# A nanobody against an Xre-like antitoxin domain

An arginine on one helix of the target, an antitoxin Xre-like helix-turn-helix domain-containing protein, met all three binding loops of the starting nanobody. Around it lay a mostly helical site, bordered by a loop near the target's N-terminus.

Target sequence: MQALAQLDPKTVLSKALLNAGKDLGLTQAEVGAVIGRNRTRLRDGIDPASKEGELALLLIRLHRSLFALTGGQGPDMKHFMATPNHLSLGVPKEQIGSVQGLVKMVNLLDGLRGKI

Starting nanobody: QVQLQESGGGLVQAGGSLRLSCAASGYIDSITLMAWYRQAPGKEREFVAAIDYVGITQYADSVKGRFTISRDNAKNTVYLQMNSLKPEDTAVYYCAASDIVGLTLLFYWGQGTQVTVSS

Nothing was measured in a laboratory: structures and outcomes alike were computed. Numbering runs sequentially along each chain, without an antibody scheme.

The arginine, target R64, touched binder S30 in CDR1, Y53 in CDR2 and D99 in CDR3. Each design was made from and compared with the best so far, called the working design, and swaps were carried forward only where stated.

## V54N

V54N greatly weakened predicted binding. The CDR2 valine had rested against target F67, whereas the asparagine variant could not be placed reliably. A polar amide was probably a poor partner for the aromatic ring.

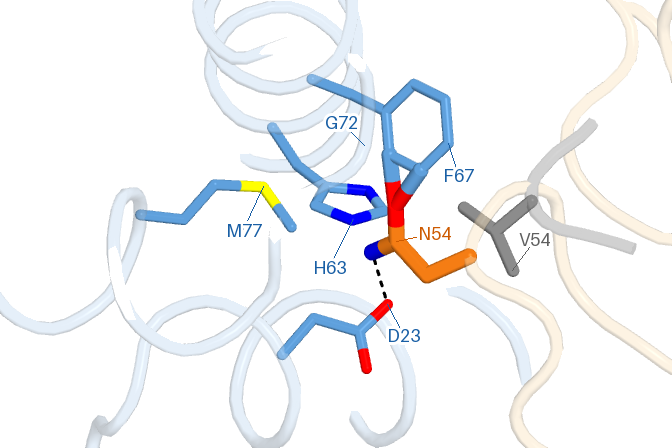
V54N, with the old side chain gray, the new one orange, and target residues including H63 and F67 blue. Only one of the repeated predictions is pictured each time, with dashes for its possible hydrogen bonds; the text counts only contacts that most of the models share.

## V54A

With V54A, predicted association was disfavored relative to the working design. Alanine still reached target F67, but presumably covered less of it. Elsewhere, binder I56 met target N19, while binder L33 and Y37 lost their contacts with target L4.

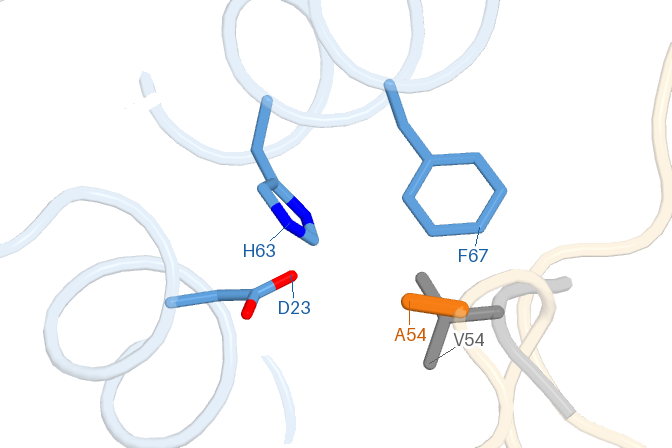
V54A beside target D23, H63 and F67.

## L103I and L105Y

Together, L103I and L105Y seemed to diminish predicted affinity sharply. In CDR3, L103 had lain against target E54 and L58, and L105 against target P9 and P48. No dependable pose remained, so the effects of altered branching and added bulk could not be told apart.

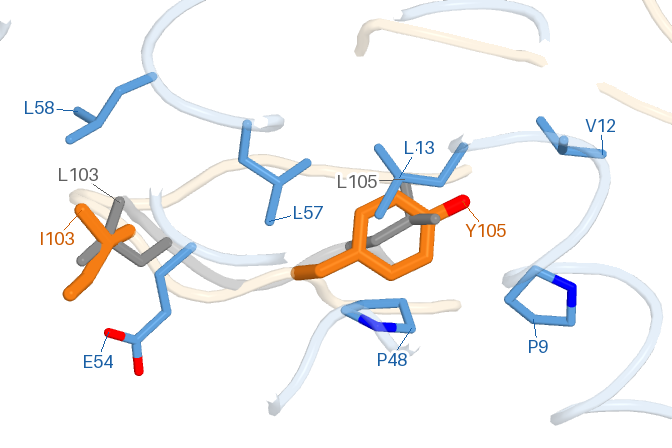
L103I and L105Y among target P9, P48, E54 and L58.

## Y27Q and Y53W

All told, the Y27Q and Y53W variant was predicted to bind much more weakly. Binder Y27 had only grazed target K115, whereas Y53 had hydrogen-bonded to target H63 and leaned on H63, R64 and F67. That made Y53W the likelier cause, although the paired swaps and an uncertain pose left the question open.

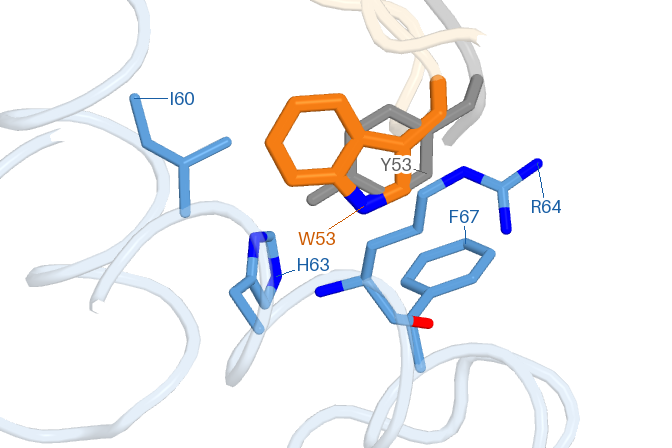
Y53W beside target I60, H63, R64 and F67.

## G102A

G102A amounted to a large downgrade in predicted binding. The glycine had made a backbone hydrogen bond with target R61, and one added methyl left no convincing pose. This part of CDR3 may need glycine's small size or unusual backbone angles.

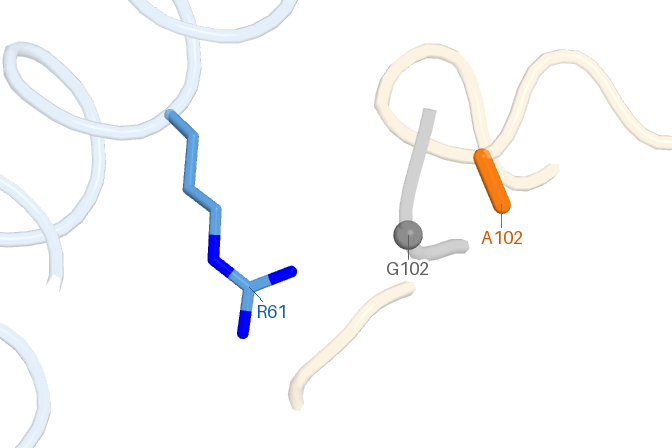
G102A beside target R61.

## V54T and S98F

V54T and S98F strengthened predicted binding, and both entered the working design. Threonine, shaped much like valine, kept the contact with target F67. Binder S98 had merely brushed target V12, but phenylalanine settled against both P9 and V12, plausibly burying more nonpolar surface.

The pose also shifted: binder L33 moved from target L4 to V12, binder F47 reached target L7, and binder Y37 lost its hydrogen bond to the target L4 backbone. This design did not separate the two swaps' contributions.

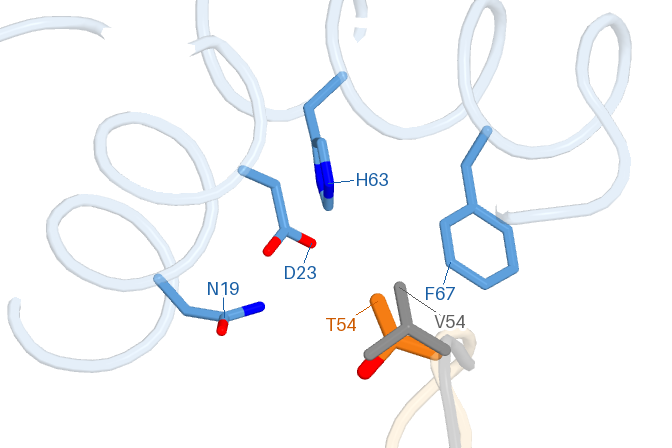
V54T beside target N19, D23, H63 and F67.

## Y53T and F98Y

For the binder carrying Y53T and F98Y, modelled association was less favorable than for the working design. Binder Y98 kept the ring's contacts and added target L7, including a hydrogen bond to its backbone. However, T53 gave up target H63 and R64, binder T54 left target F67, and binder L33 left target V12. Those losses apparently outweighed the gain.

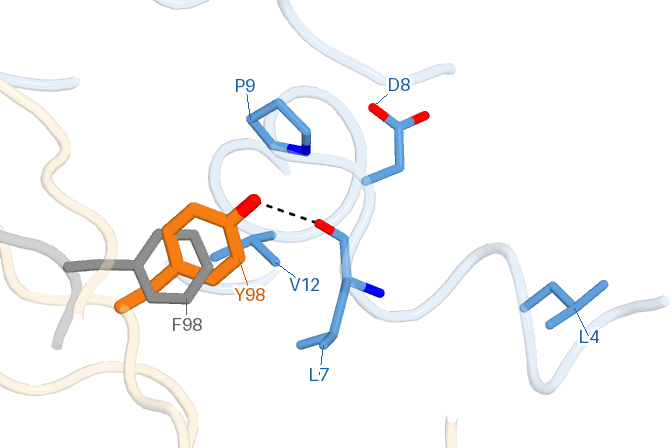
F98Y beside target L7, P9 and V12.

## S30G

S30G appeared to enhance predicted affinity and was kept. The backbone hydrogen bond with target R64 survived, and binder L105 gained target L57. The bond needed no side chain, and glycine may have let CDR1 settle more comfortably.

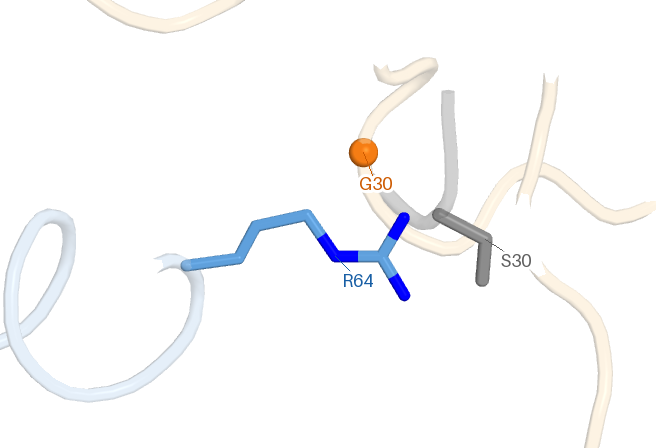
S30G beside target R64.

## D29Y and L103E

Overall, the D29Y and L103E variant was computed to bind far more weakly. Binder D29 had formed salt bridges with target R64 and K115, which tyrosine could not supply. L103E put an acid where leucine had touched target E54 and L58, inviting repulsion from E54. Either could have mattered, but no trustworthy pose emerged.

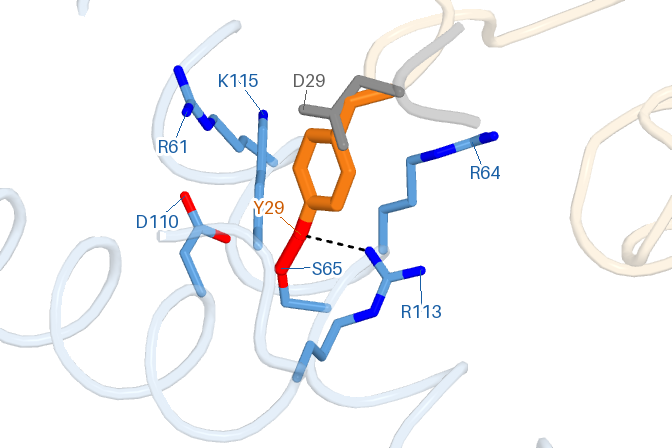
D29Y among target R61, R64, R113 and K115.

## T54Q and L105V

T54Q with L105V was a steep downgrade in predicted binding. Binder T54 had touched target F67, and L105 had spanned target P9, P48 and L57. The variant found no reliable placement, perhaps because of the amide near F67, valine's shorter reach, or both.

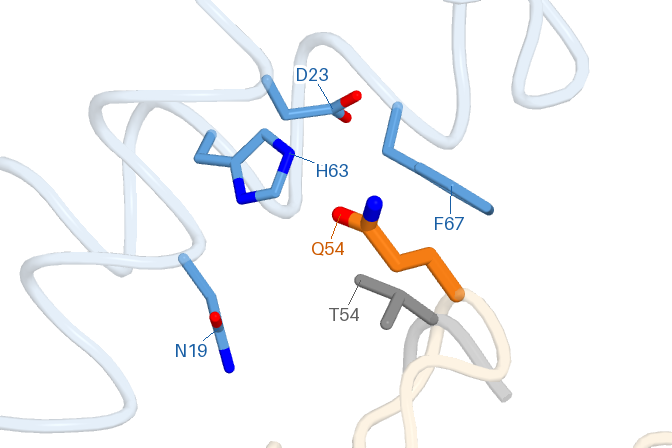
T54Q beside target N19, D23, H63 and F67.

## T32I and F107L

T32I and F107L strengthened modelled binding and were carried forward. Binder T32 had skimmed target R64, and isoleucine also came lightly against target V12, A16 and I60. Binder position 107 had no persistent contact before or after, so the contacts did little to explain the gain.

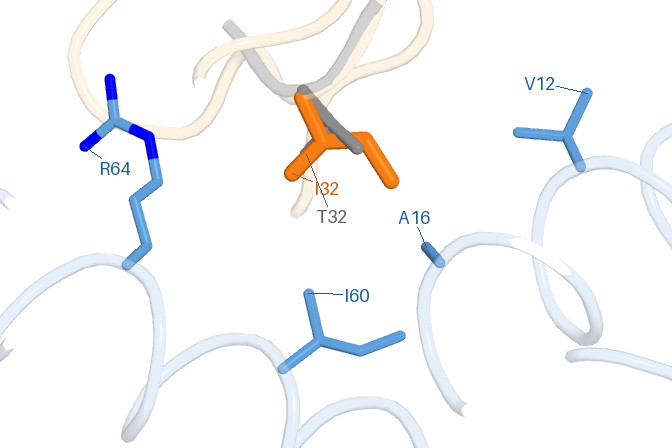
T32I near target V12, A16, I60 and R64.

## Q58L

With Q58L, predicted association was favored over the working design, and the swap was adopted. This CDR2 position exchanged a hydrogen bond with target K15 for packing against L7 and K15. Leucine plausibly suited both the target's leucine and the hydrocarbon stem of its lysine. The gain came even though binder L33 lost target V12 and binder Y37 stopped leaning on target L7.

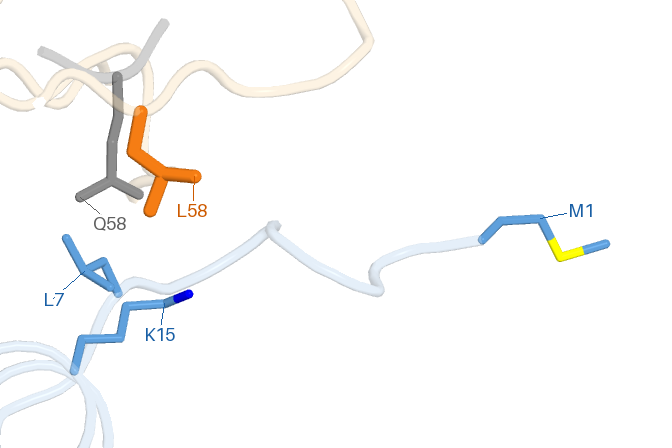
Q58L beside target M1, L7 and K15.

## F98M and I100Q

F98M and I100Q seemed to diminish computed affinity greatly. Methionine retained target P9 and V12 and added L7. Binder I100 had nestled against target L57, I60 and R61; glutamine kept only L57 of these, while hydrogen-bonding to its backbone and to target R64. Other contacts rearranged, including loss of the backbone bond between binder I31 and target R64. The new polar bonds may not have repaid the lost packing, though neither swap was tested alone.

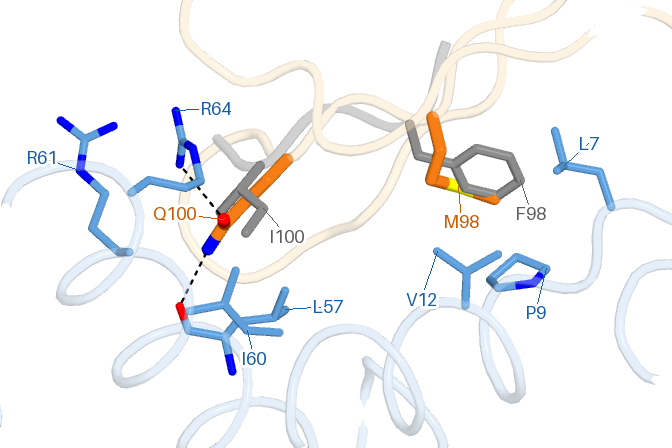
F98M and I100Q among target P9, V12, L57, I60, R61 and R64.

## Y53D and T54H

On balance, the Y53D and T54H variant was predicted to bind far more weakly. Both new side chains hydrogen-bonded to target N19, the aspartate paired with target R64, and the histidine bonded to target D23. Yet they abandoned target H63 and F67, and binder L58 lost target L7 and K15. Polar contacts again appeared a poor substitute for packing.

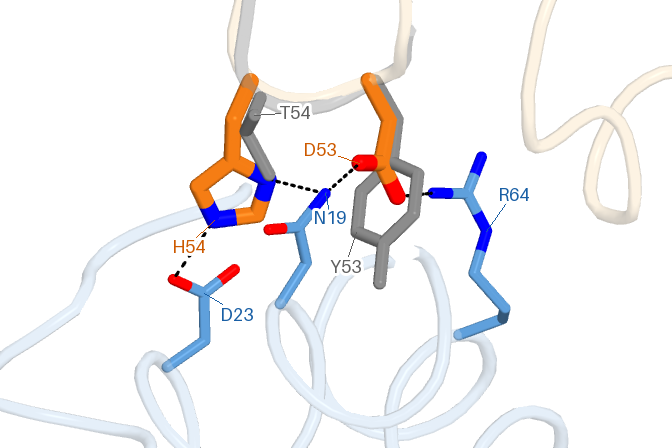
Y53D and T54H near target N19, D23 and R64, with the old binder laid onto the new pose.

## F98I

F98I represented a large downgrade in expected binding. Isoleucine held target V12 but missed P9, which binder L105 also lost. Binder L58 left target L7 and K15, although the framework gained contacts with the target's N-terminal loop. Hydrophobicity alone seemed insufficient at position 98 without the ring's reach.

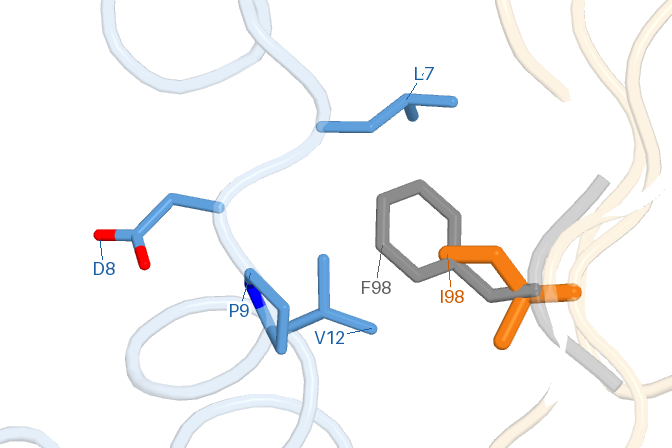
F98I beside target L7, D8, P9 and V12.

## Y59F

Y59F left predicted binding essentially unchanged and was not retained. The tyrosine had scarcely reached target L4, and phenylalanine made no lasting contact, suggesting that the hydroxyl contributed little.

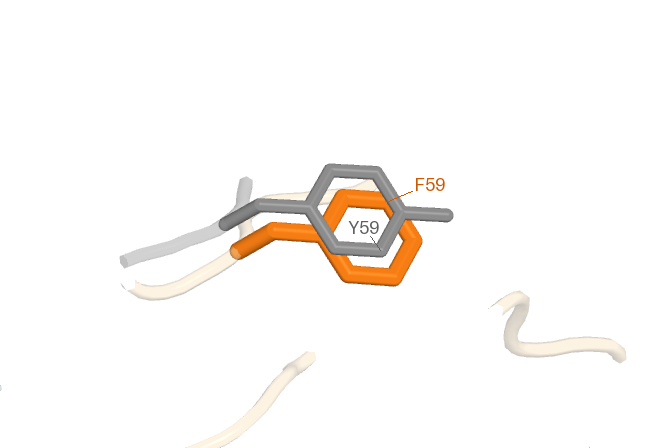
Y59F, with no target residue close enough to be drawn.

## D52N and Y53W

For the binder carrying D52N and Y53W, computed association was disfavored relative to the working design. Position 52 stayed at the fringe of target N19. Tryptophan lay against target A16, I60, H63 and R64, but lacked tyrosine's hydrogen bond to H63 and its contact with F67. The larger ring may have fitted less well, though D52N could have contributed.

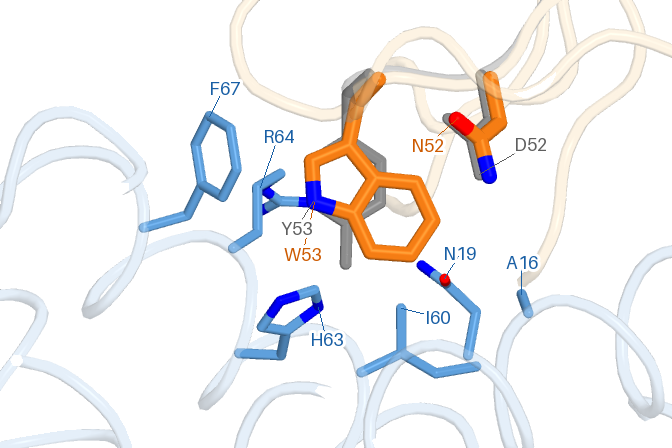
D52N and Y53W among target A16, N19, I60, H63, R64 and F67.

## D52H

D52H appeared to diminish predicted affinity. Aspartate had brushed target N19, and histidine touched A16 and N19 only faintly. Binder L58 lost target K15 while binder L33 gained target V12, hinting at an indirect effect without clearly explaining the result.

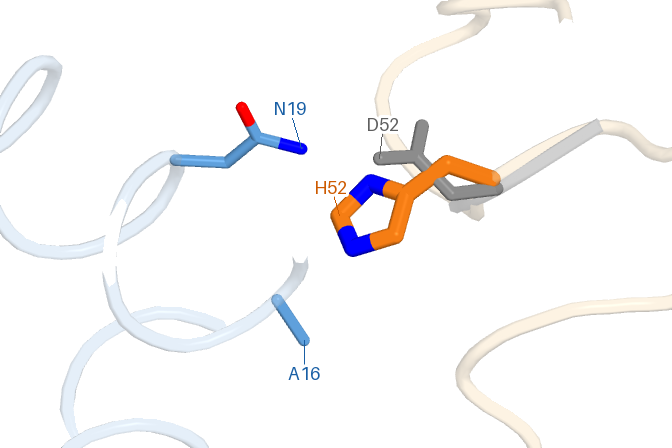
D52H near target A16 and N19.

## T54M

All told, the T54M variant was predicted to bind about as well as the working design, so threonine stayed. Methionine preserved the contact with target F67 and extended to N19 and H63, with no evident benefit from the extra reach.

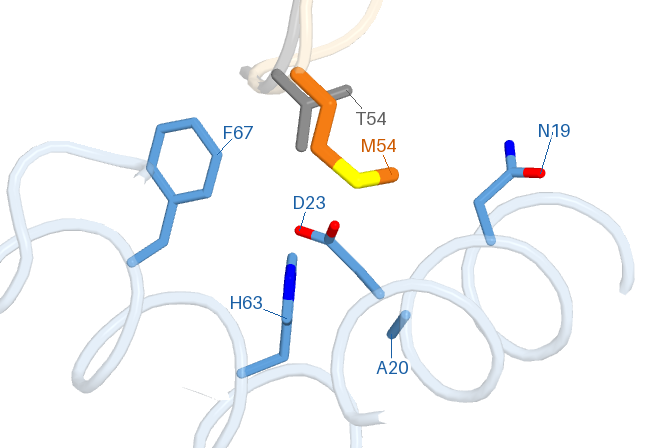
T54M beside target N19, H63 and F67.

## The overall best design

The best design carried S30G, T32I, V54T, Q58L, S98F and F107L. Its predicted binding was far better than that of the start, and its interface was modelled with confidence.

Final nanobody: QVQLQESGGGLVQAGGSLRLSCAASGYIDGIILMAWYRQAPGKEREFVAAIDYTGITLYADSVKGRFTISRDNAKNTVYLQMNSLKPEDTAVYYCAAFDIVGLTLLLYWGQGTQVTVSS

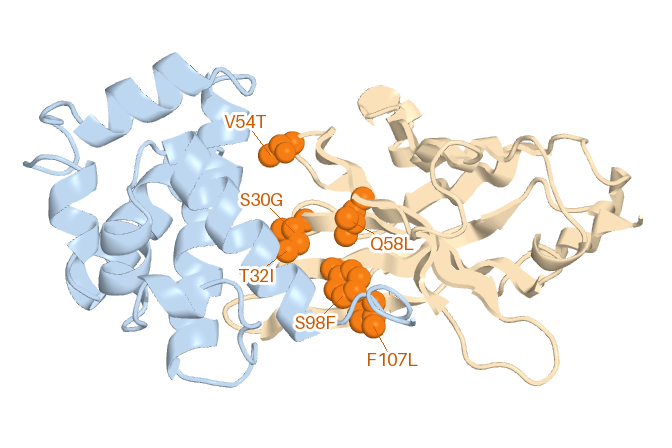
The final complex, with the target pale blue, the binder pale orange, and side chains that differ from the start as orange spheres.

## What this target wants from a binder

The predictions favored nonpolar packing framed by backbone hydrogen bonds. In CDR3, that meant phenylalanine at 98 over target P9 and V12, isoleucine at 100 against target L57, I60 and R61, and glycine at 102 bonded to target R61. Leucines at 103 and 105 covered target E54 and L58, and target P9, P48 and L57, respectively. Single swaps supported the choices at 98 and 102, while the others rested on paired swaps.

In CDR2, they favored tyrosine at 53 bonded to target H63, leucine at 58 against target L7 and K15, and threonine or methionine at 54 against target F67, where valine also surpassed alanine and asparagine. CDR1 did best with glycine at 30, with binder D29 and I31 making backbone hydrogen bonds with target R64.

The predictions argued against adding a side chain at binder position 102, shortening the reach of 98, placing histidine at 52, or trading packed side chains for polar ones, even when new hydrogen bonds formed.